Mutating a minibinder against a DUF1493 family protein

The binder covers a mostly helical face of its target, a DUF1493 family protein from Chitinophaga. Nonpolar side chains lie among charged ones on this surface, and a loop borders it.

Target sequence: MQVKAPIFQVFIWFNMKEEIFIDLLAFVYKQSRAFDIPITMETSIEGDLGITGDDGEDFIIQFSNRYSIDISNFYFTKYFHPEPSISSMPSEIKILTVGQLMKAIEAQRLDDNVING

Starting binder, 78 residues: PPRVPLSDEEDDAIMEIFKLAYRKYKDKGIPTLAQVREIVREVLPDSSEAVVDQLARDALIFVKGVHPDNPKYRPYFQ

Every structure and binding effect described here comes from computation, not experiment. Each mutant is compared with the parent sequence, meaning the best design so far.

The first mutant changes Arg3 to Tyr in the binder's N-terminal loop, where the arginine rests against target Phe35. Predicted affinity is essentially unchanged. The tyrosine finds no steady partner, so the original contact seems dispensable. The parent sequence stays, as it does whenever a mutant merely ties.

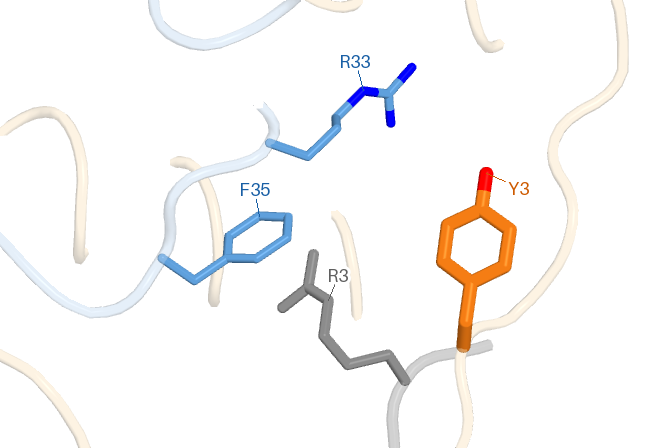
Binder Arg3 to Tyr near target Arg33 and Phe35, with the old side chain in gray, the new one in orange and target residues in blue. The close-ups each come from a single predicted structure, whose polar contacts are dashed; the text follows the consensus of the predictions, so the two can differ.

In helix 1, binder Phe18 lies against target Tyr29. The mutation Phe18 to Gln has a neutral predicted effect. Glutamine only grazes target Ala26 and Tyr29, which suggests that this pairing of aromatic rings contributes little.

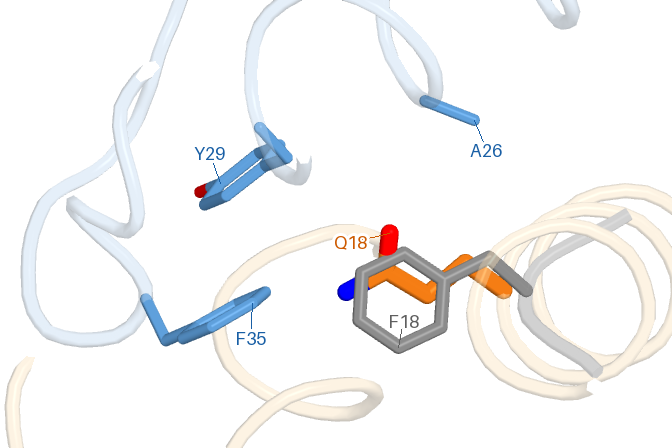
Binder Phe18 to Gln, with target Ala26, Tyr29 and Phe35.

Phe77 to Leu alters the binder's C-terminal loop, where the phenylalanine has no steady contact with the target. Predicted affinity rises sharply. Leucine reaches target Lys17 and Glu18. In helix 3, binder Phe62 gains target Ile22 and binder Val66 gains Ile22 and Leu25, while binder His67 leaves target Asp36. A smaller, still nonpolar side chain probably fits along the carbon stems of the charged residues and lets helix 3 settle closer. This mutant becomes the parent sequence.

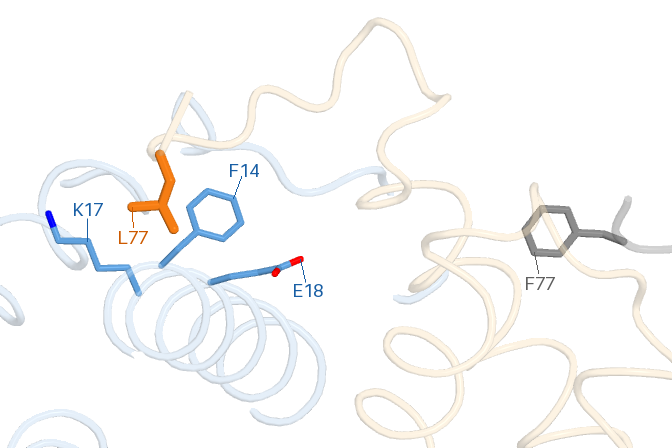
Binder Phe77 to Leu beside target Phe14, Lys17 and Glu18, with the old binder superimposed on the new pose.

Next door, binder Tyr76 touches target Lys17, Phe21, Met41 and Met102. Tyr76 to Phe removes its hydroxyl group and leaves predicted affinity about where it was. The ring loses Lys17 but keeps its nonpolar partners, so the hydroxyl appears unnecessary.

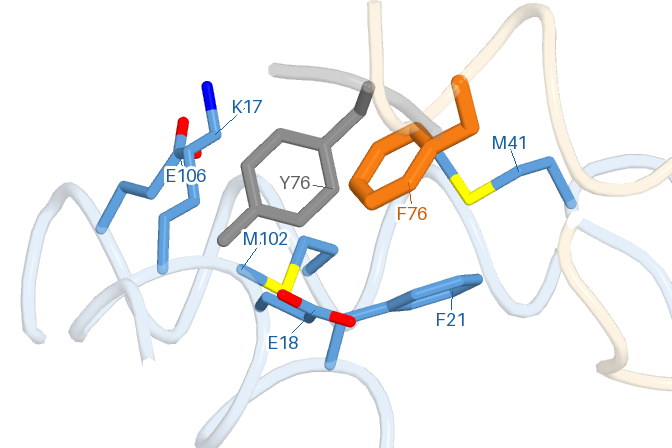
Binder Tyr76 to Phe among target residues including Lys17, Phe21, Met41 and Met102.

Binder Phe62 extends from helix 3 across target Ile22, Leu25, Ala26 and Tyr29. Phe62 to Leu is predicted to impair binding. Leucine retains only Tyr29, and binder Val66 and Tyr73 lose target Ile22 and Phe21, respectively. New contacts from helix 1 do not compensate. The broad ring is probably needed to span this hydrophobic patch, and the parent sequence keeps it.

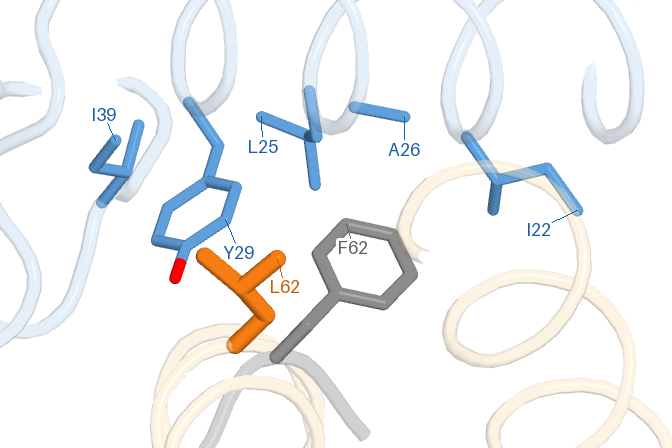
Binder Phe62 to Leu, with target Ile22, Leu25, Ala26 and Tyr29.

Phe18 to Val returns to a binder residue that now touches target Ala26, Tyr29 and Phe35. Predicted binding holds steady. Valine keeps Ala26 and Tyr29, and the salt bridge to target Lys30 passes from binder Asp11 to Asp12. Like the glutamine mutant, this one suggests that position 18 does not need a ring.

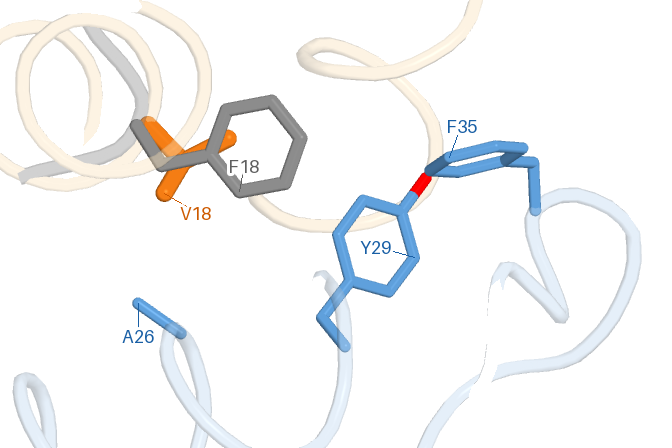
Binder Phe18 to Val, with target Ala26, Tyr29 and Phe35.

The mutation Val66 to Ile adds a methylene group to a helix 3 residue that meets target Ile22 and Leu25. The predicted effect is negative. Isoleucine makes no steady target contact, binder Phe62 loses target Ile22, and helix 1 loses contacts with target Glu18 and Ala26. The space may be too tight for the extra carbon, forcing the binder to shift. Valine stays.

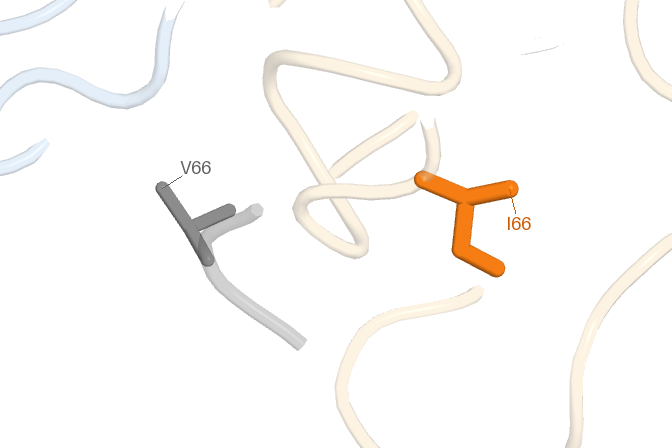
Binder Val66 to Ile, with the old binder superimposed on the new pose and no target residue near enough to draw.

Binder Met15, in helix 1, lies among target Ala26, Phe27, Lys30 and Arg66. With Met15 to Trp, predicted affinity falls steeply, and the mutant is dropped. Tryptophan touches the same residues, so the contacts alone do not explain the loss. A plausible reason is that its bulky, rigid rings fit poorly where a slender methionine can bend into place.

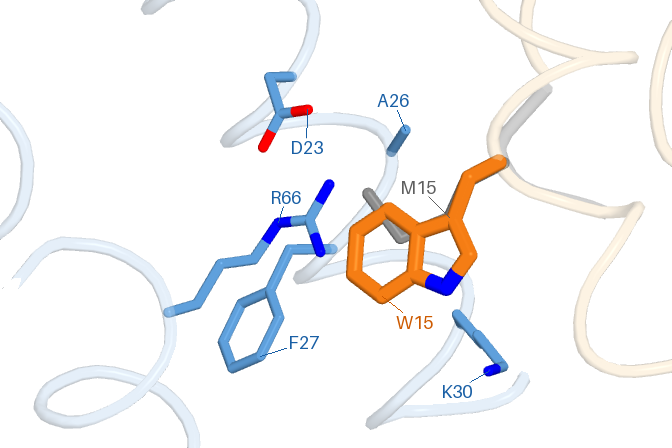
Binder Met15 to Trp, with target Asp23, Ala26, Phe27, Lys30 and Arg66.

One helical turn along, binder Lys19 forms a salt bridge with target Asp23, although it also sits near the like charge of target Arg66. Lys19 to Tyr is predicted to weaken binding. Tyrosine hydrogen-bonds to target Glu19, but the salt bridge is gone, and binder Tyr22 and Leu77 lose target Glu18. A neutral hydrogen bond seems a poor exchange for the charge pair, and lysine is retained.

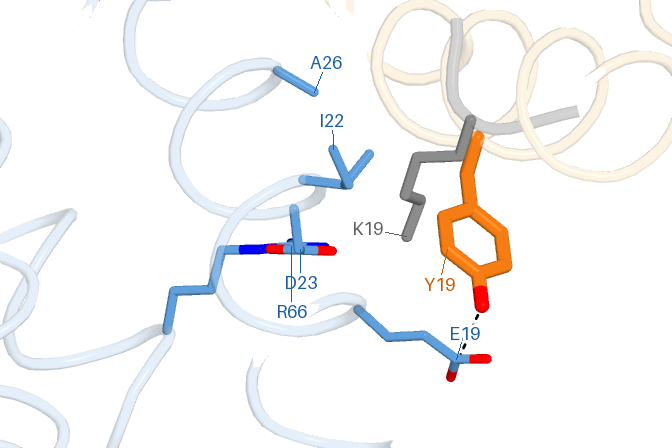
Binder Lys19 to Tyr, with target Glu19, Ile22, Asp23, Ala26 and Arg66.

Tyr73 to Ile changes a binder loop residue that leans on target Phe21. The predicted effect is negligible. Isoleucine also reaches Phe21, so an aliphatic side chain can apparently stand in for the ring.

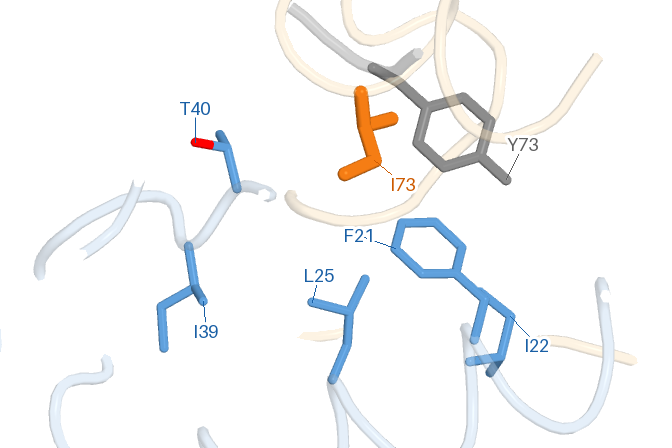
Binder Tyr73 to Ile near target Phe21, Ile22 and Leu25.

Tyr73 to Met offers the same neighbor, target Phe21, a more flexible partner. Predicted affinity neither rises nor falls appreciably. Methionine adds target Leu25 and Thr40, while binder Leu77 loses target Glu18, as it does in the isoleucine mutant. Touching more residues need not make a better design.

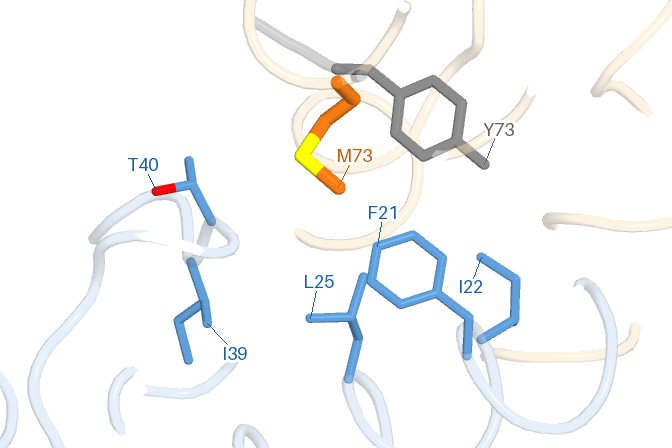
Binder Tyr73 to Met near target Phe21, Leu25 and Thr40.

Leu77 to Gln puts a polar amide where the binder's leucine meets target Lys17 and Glu18. Predicted affinity falls, so leucine stays. Glutamine has no steady contact, and binder Phe62 and Val66 both lose target Ile22. Since phenylalanine also fares worse than leucine, the position seems to call for both moderate size and nonpolar character.

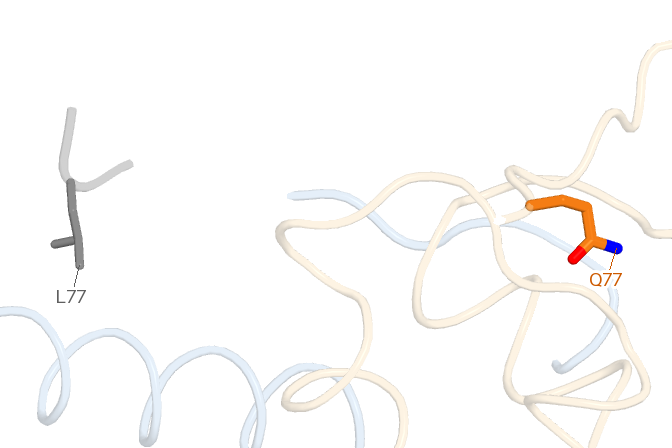
Binder Leu77 to Gln, with the old binder superimposed on the new pose and no target residue within drawing range.

Tyr73 to Lys places a charge at the binder position facing target Phe21. Predicted binding is much the same. Lysine makes no steady target contact, which implies that position 73 adds little, whichever of these side chains it carries.

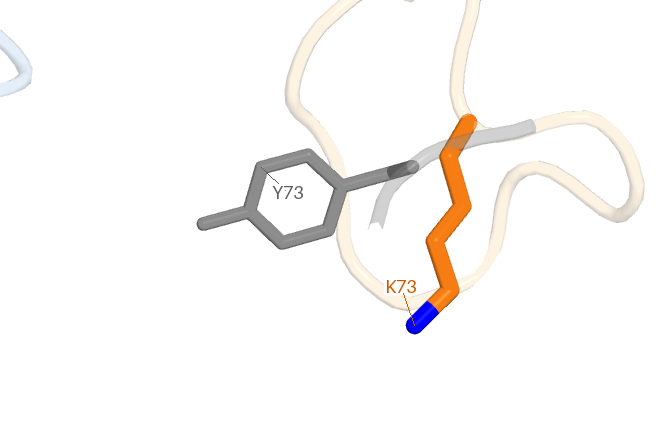
Binder Tyr73 to Lys, with the old binder superimposed on the new pose and no target residue close enough to show.

In helix 3, binder Ile61 touches Phe35 in the target's loop. Ile61 to Asn is predicted to improve binding greatly. Asparagine only brushes target Phe35 and Asp36. Binder Ile14 gains target Phe35 and binder Asp12 forms a salt bridge with target Lys30, while binder Val66 loses target Leu25. These contacts do not fully explain the gain, but a compact polar residue may suit the acidic loop edge and leave Phe35 free to meet helix 1. This mutant, which also carries Leu77, becomes the parent sequence.

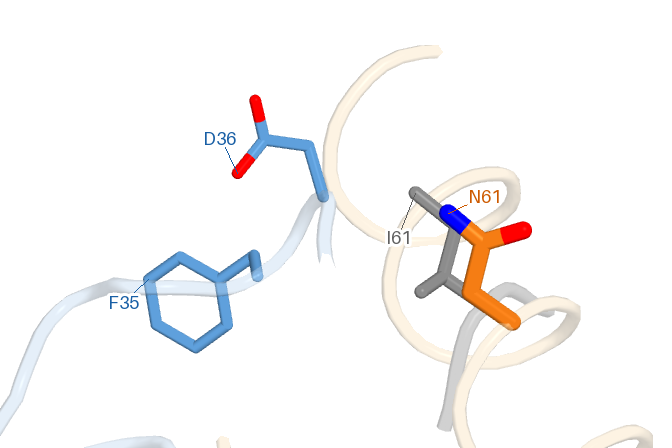
Binder Ile61 to Asn beside target Phe35 and Asp36.

Arg74 to Tyr changes a binder loop residue with no steady target contact. There is no appreciable predicted effect. Tyrosine just skims target Glu18, so the position probably lies too far out to matter much.

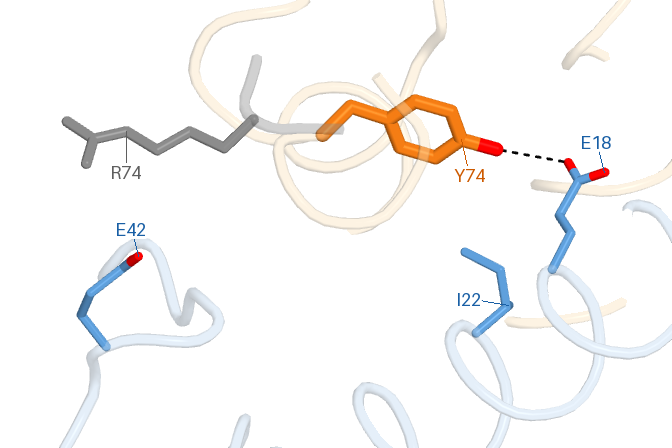
Binder Arg74 to Tyr, with target Glu18, Ile22 and Glu42.

In the current parent sequence, Met15 contacts target Asp23, Ala26, Phe27, Lys30 and Arg66. For Met15 to Glu, the predicted effect is negative, and methionine is kept. Glutamate forms a salt bridge with target Arg66, but it loses Phe27 and brings its charge close to that of Asp23. Taken with the tryptophan mutant, this suggests a site suited to a slim, uncharged side chain.

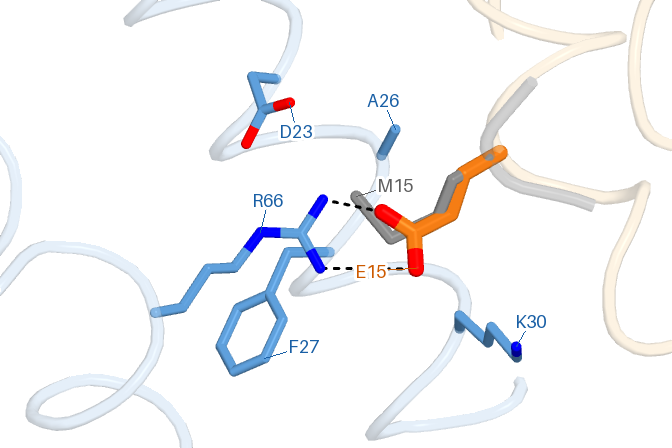
Binder Met15 to Glu, with target Asp23, Ala26, Phe27, Lys30 and Arg66.

Tyr76 to Phe is now made in the parent sequence containing Asn61, where the tyrosine still touches target Lys17, Phe21, Met41 and Met102. Predicted affinity again stays level. This time the ring contacts target Glu18 and Phe21, so its exact placement seems unimportant.

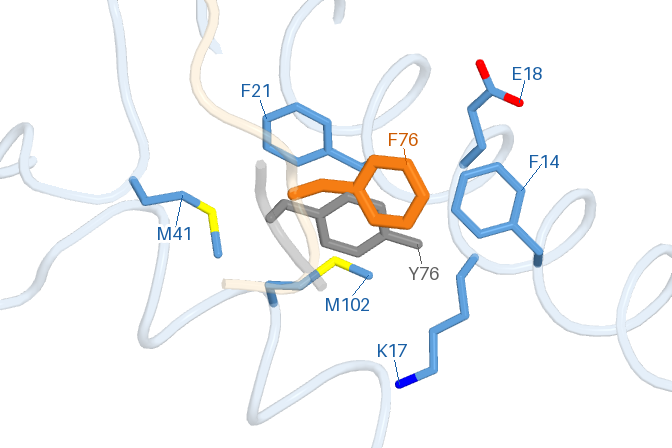
Binder Tyr76 to Phe among target residues including Lys17, Glu18, Phe21, Met41 and Met102.

Tyr76 to Met removes the binder's ring from that same group of target residues. The predicted effect is neutral as well. Methionine makes only a glancing contact with target Lys17, suggesting that the tyrosine contributes less than its many neighbors would imply.

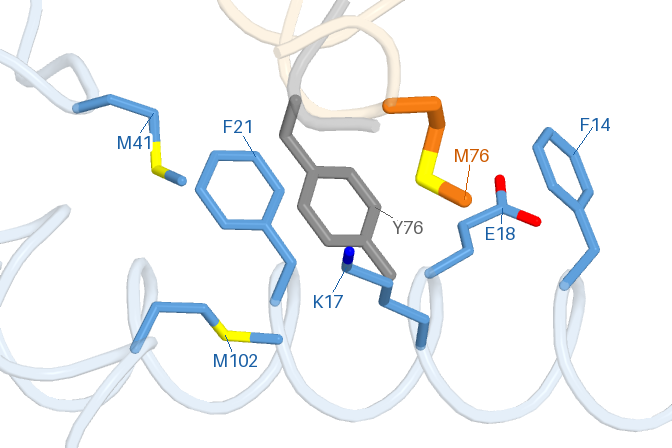
Binder Tyr76 to Met, with target Phe14, Lys17, Glu18, Phe21, Met41 and Met102.

Asn61 to Leu replaces the binder amide that lightly touches target Phe35 and Asp36. This mutation is predicted to impair binding, and asparagine stays. Leucine makes fuller contact, with target Asp36 and Ile37, yet like isoleucine it does worse than asparagine. This loop edge probably disfavors a bulky hydrophobic neighbor.

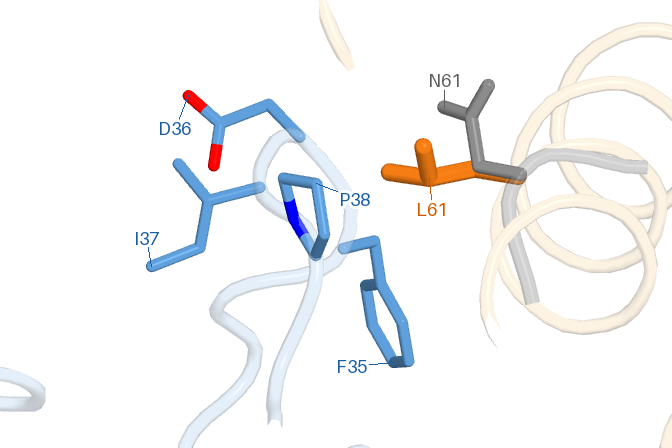
Binder Asn61 to Leu beside target Phe35, Asp36, Ile37 and Pro38.

The best design overall carries Phe77 to Leu and Ile61 to Asn. Its interface is modelled with confidence, and its predicted binding is far better than that of the starting binder.

Final binder: PPRVPLSDEEDDAIMEIFKLAYRKYKDKGIPTLAQVREIVREVLPDSSEAVVDQLARDALNFVKGVHPDNPKYRPYLQ

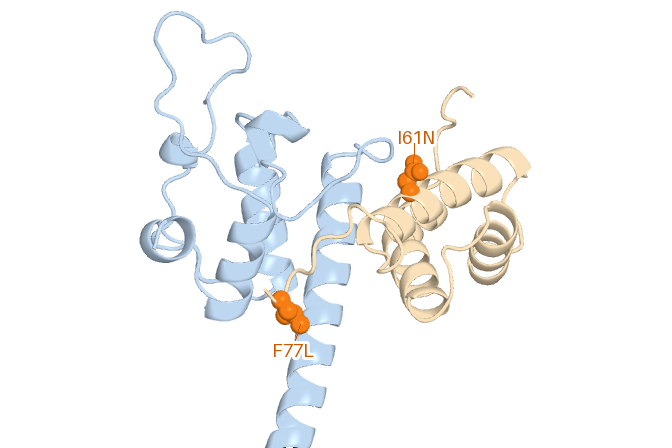
The final complex, with the target in pale blue, the binder in pale orange and the side chains that differ from the start as orange spheres.

Against this target, the predictions favor a closely fitted nonpolar center. Binder position 62 needs a broad ring over target Ile22, Leu25, Ala26 and Tyr29, position 66 a small valine beside target Ile22, and position 15 a flexible methionine near target Phe27. Leucine suits position 77, where it touches target Phe14 in the final model. Around this center, the predictions favor lysine at binder position 19, paired with target Asp23, and a compact polar residue at position 61. Other modelled salt bridges, to target Glu18, Glu19, Lys30 and Arg33, line the interface, though their binder partners are not tested by mutation.

Binder positions 3, 18, 73, 74 and 76 tolerate the substitutions tried. The predictions argue against extra bulk at 15 or 66, a negative charge at 15, trading the lysine at 19 for tyrosine, shrinking the ring at 62 to leucine, an aromatic ring or polar amide at 77, and a branched hydrophobic side chain at 61.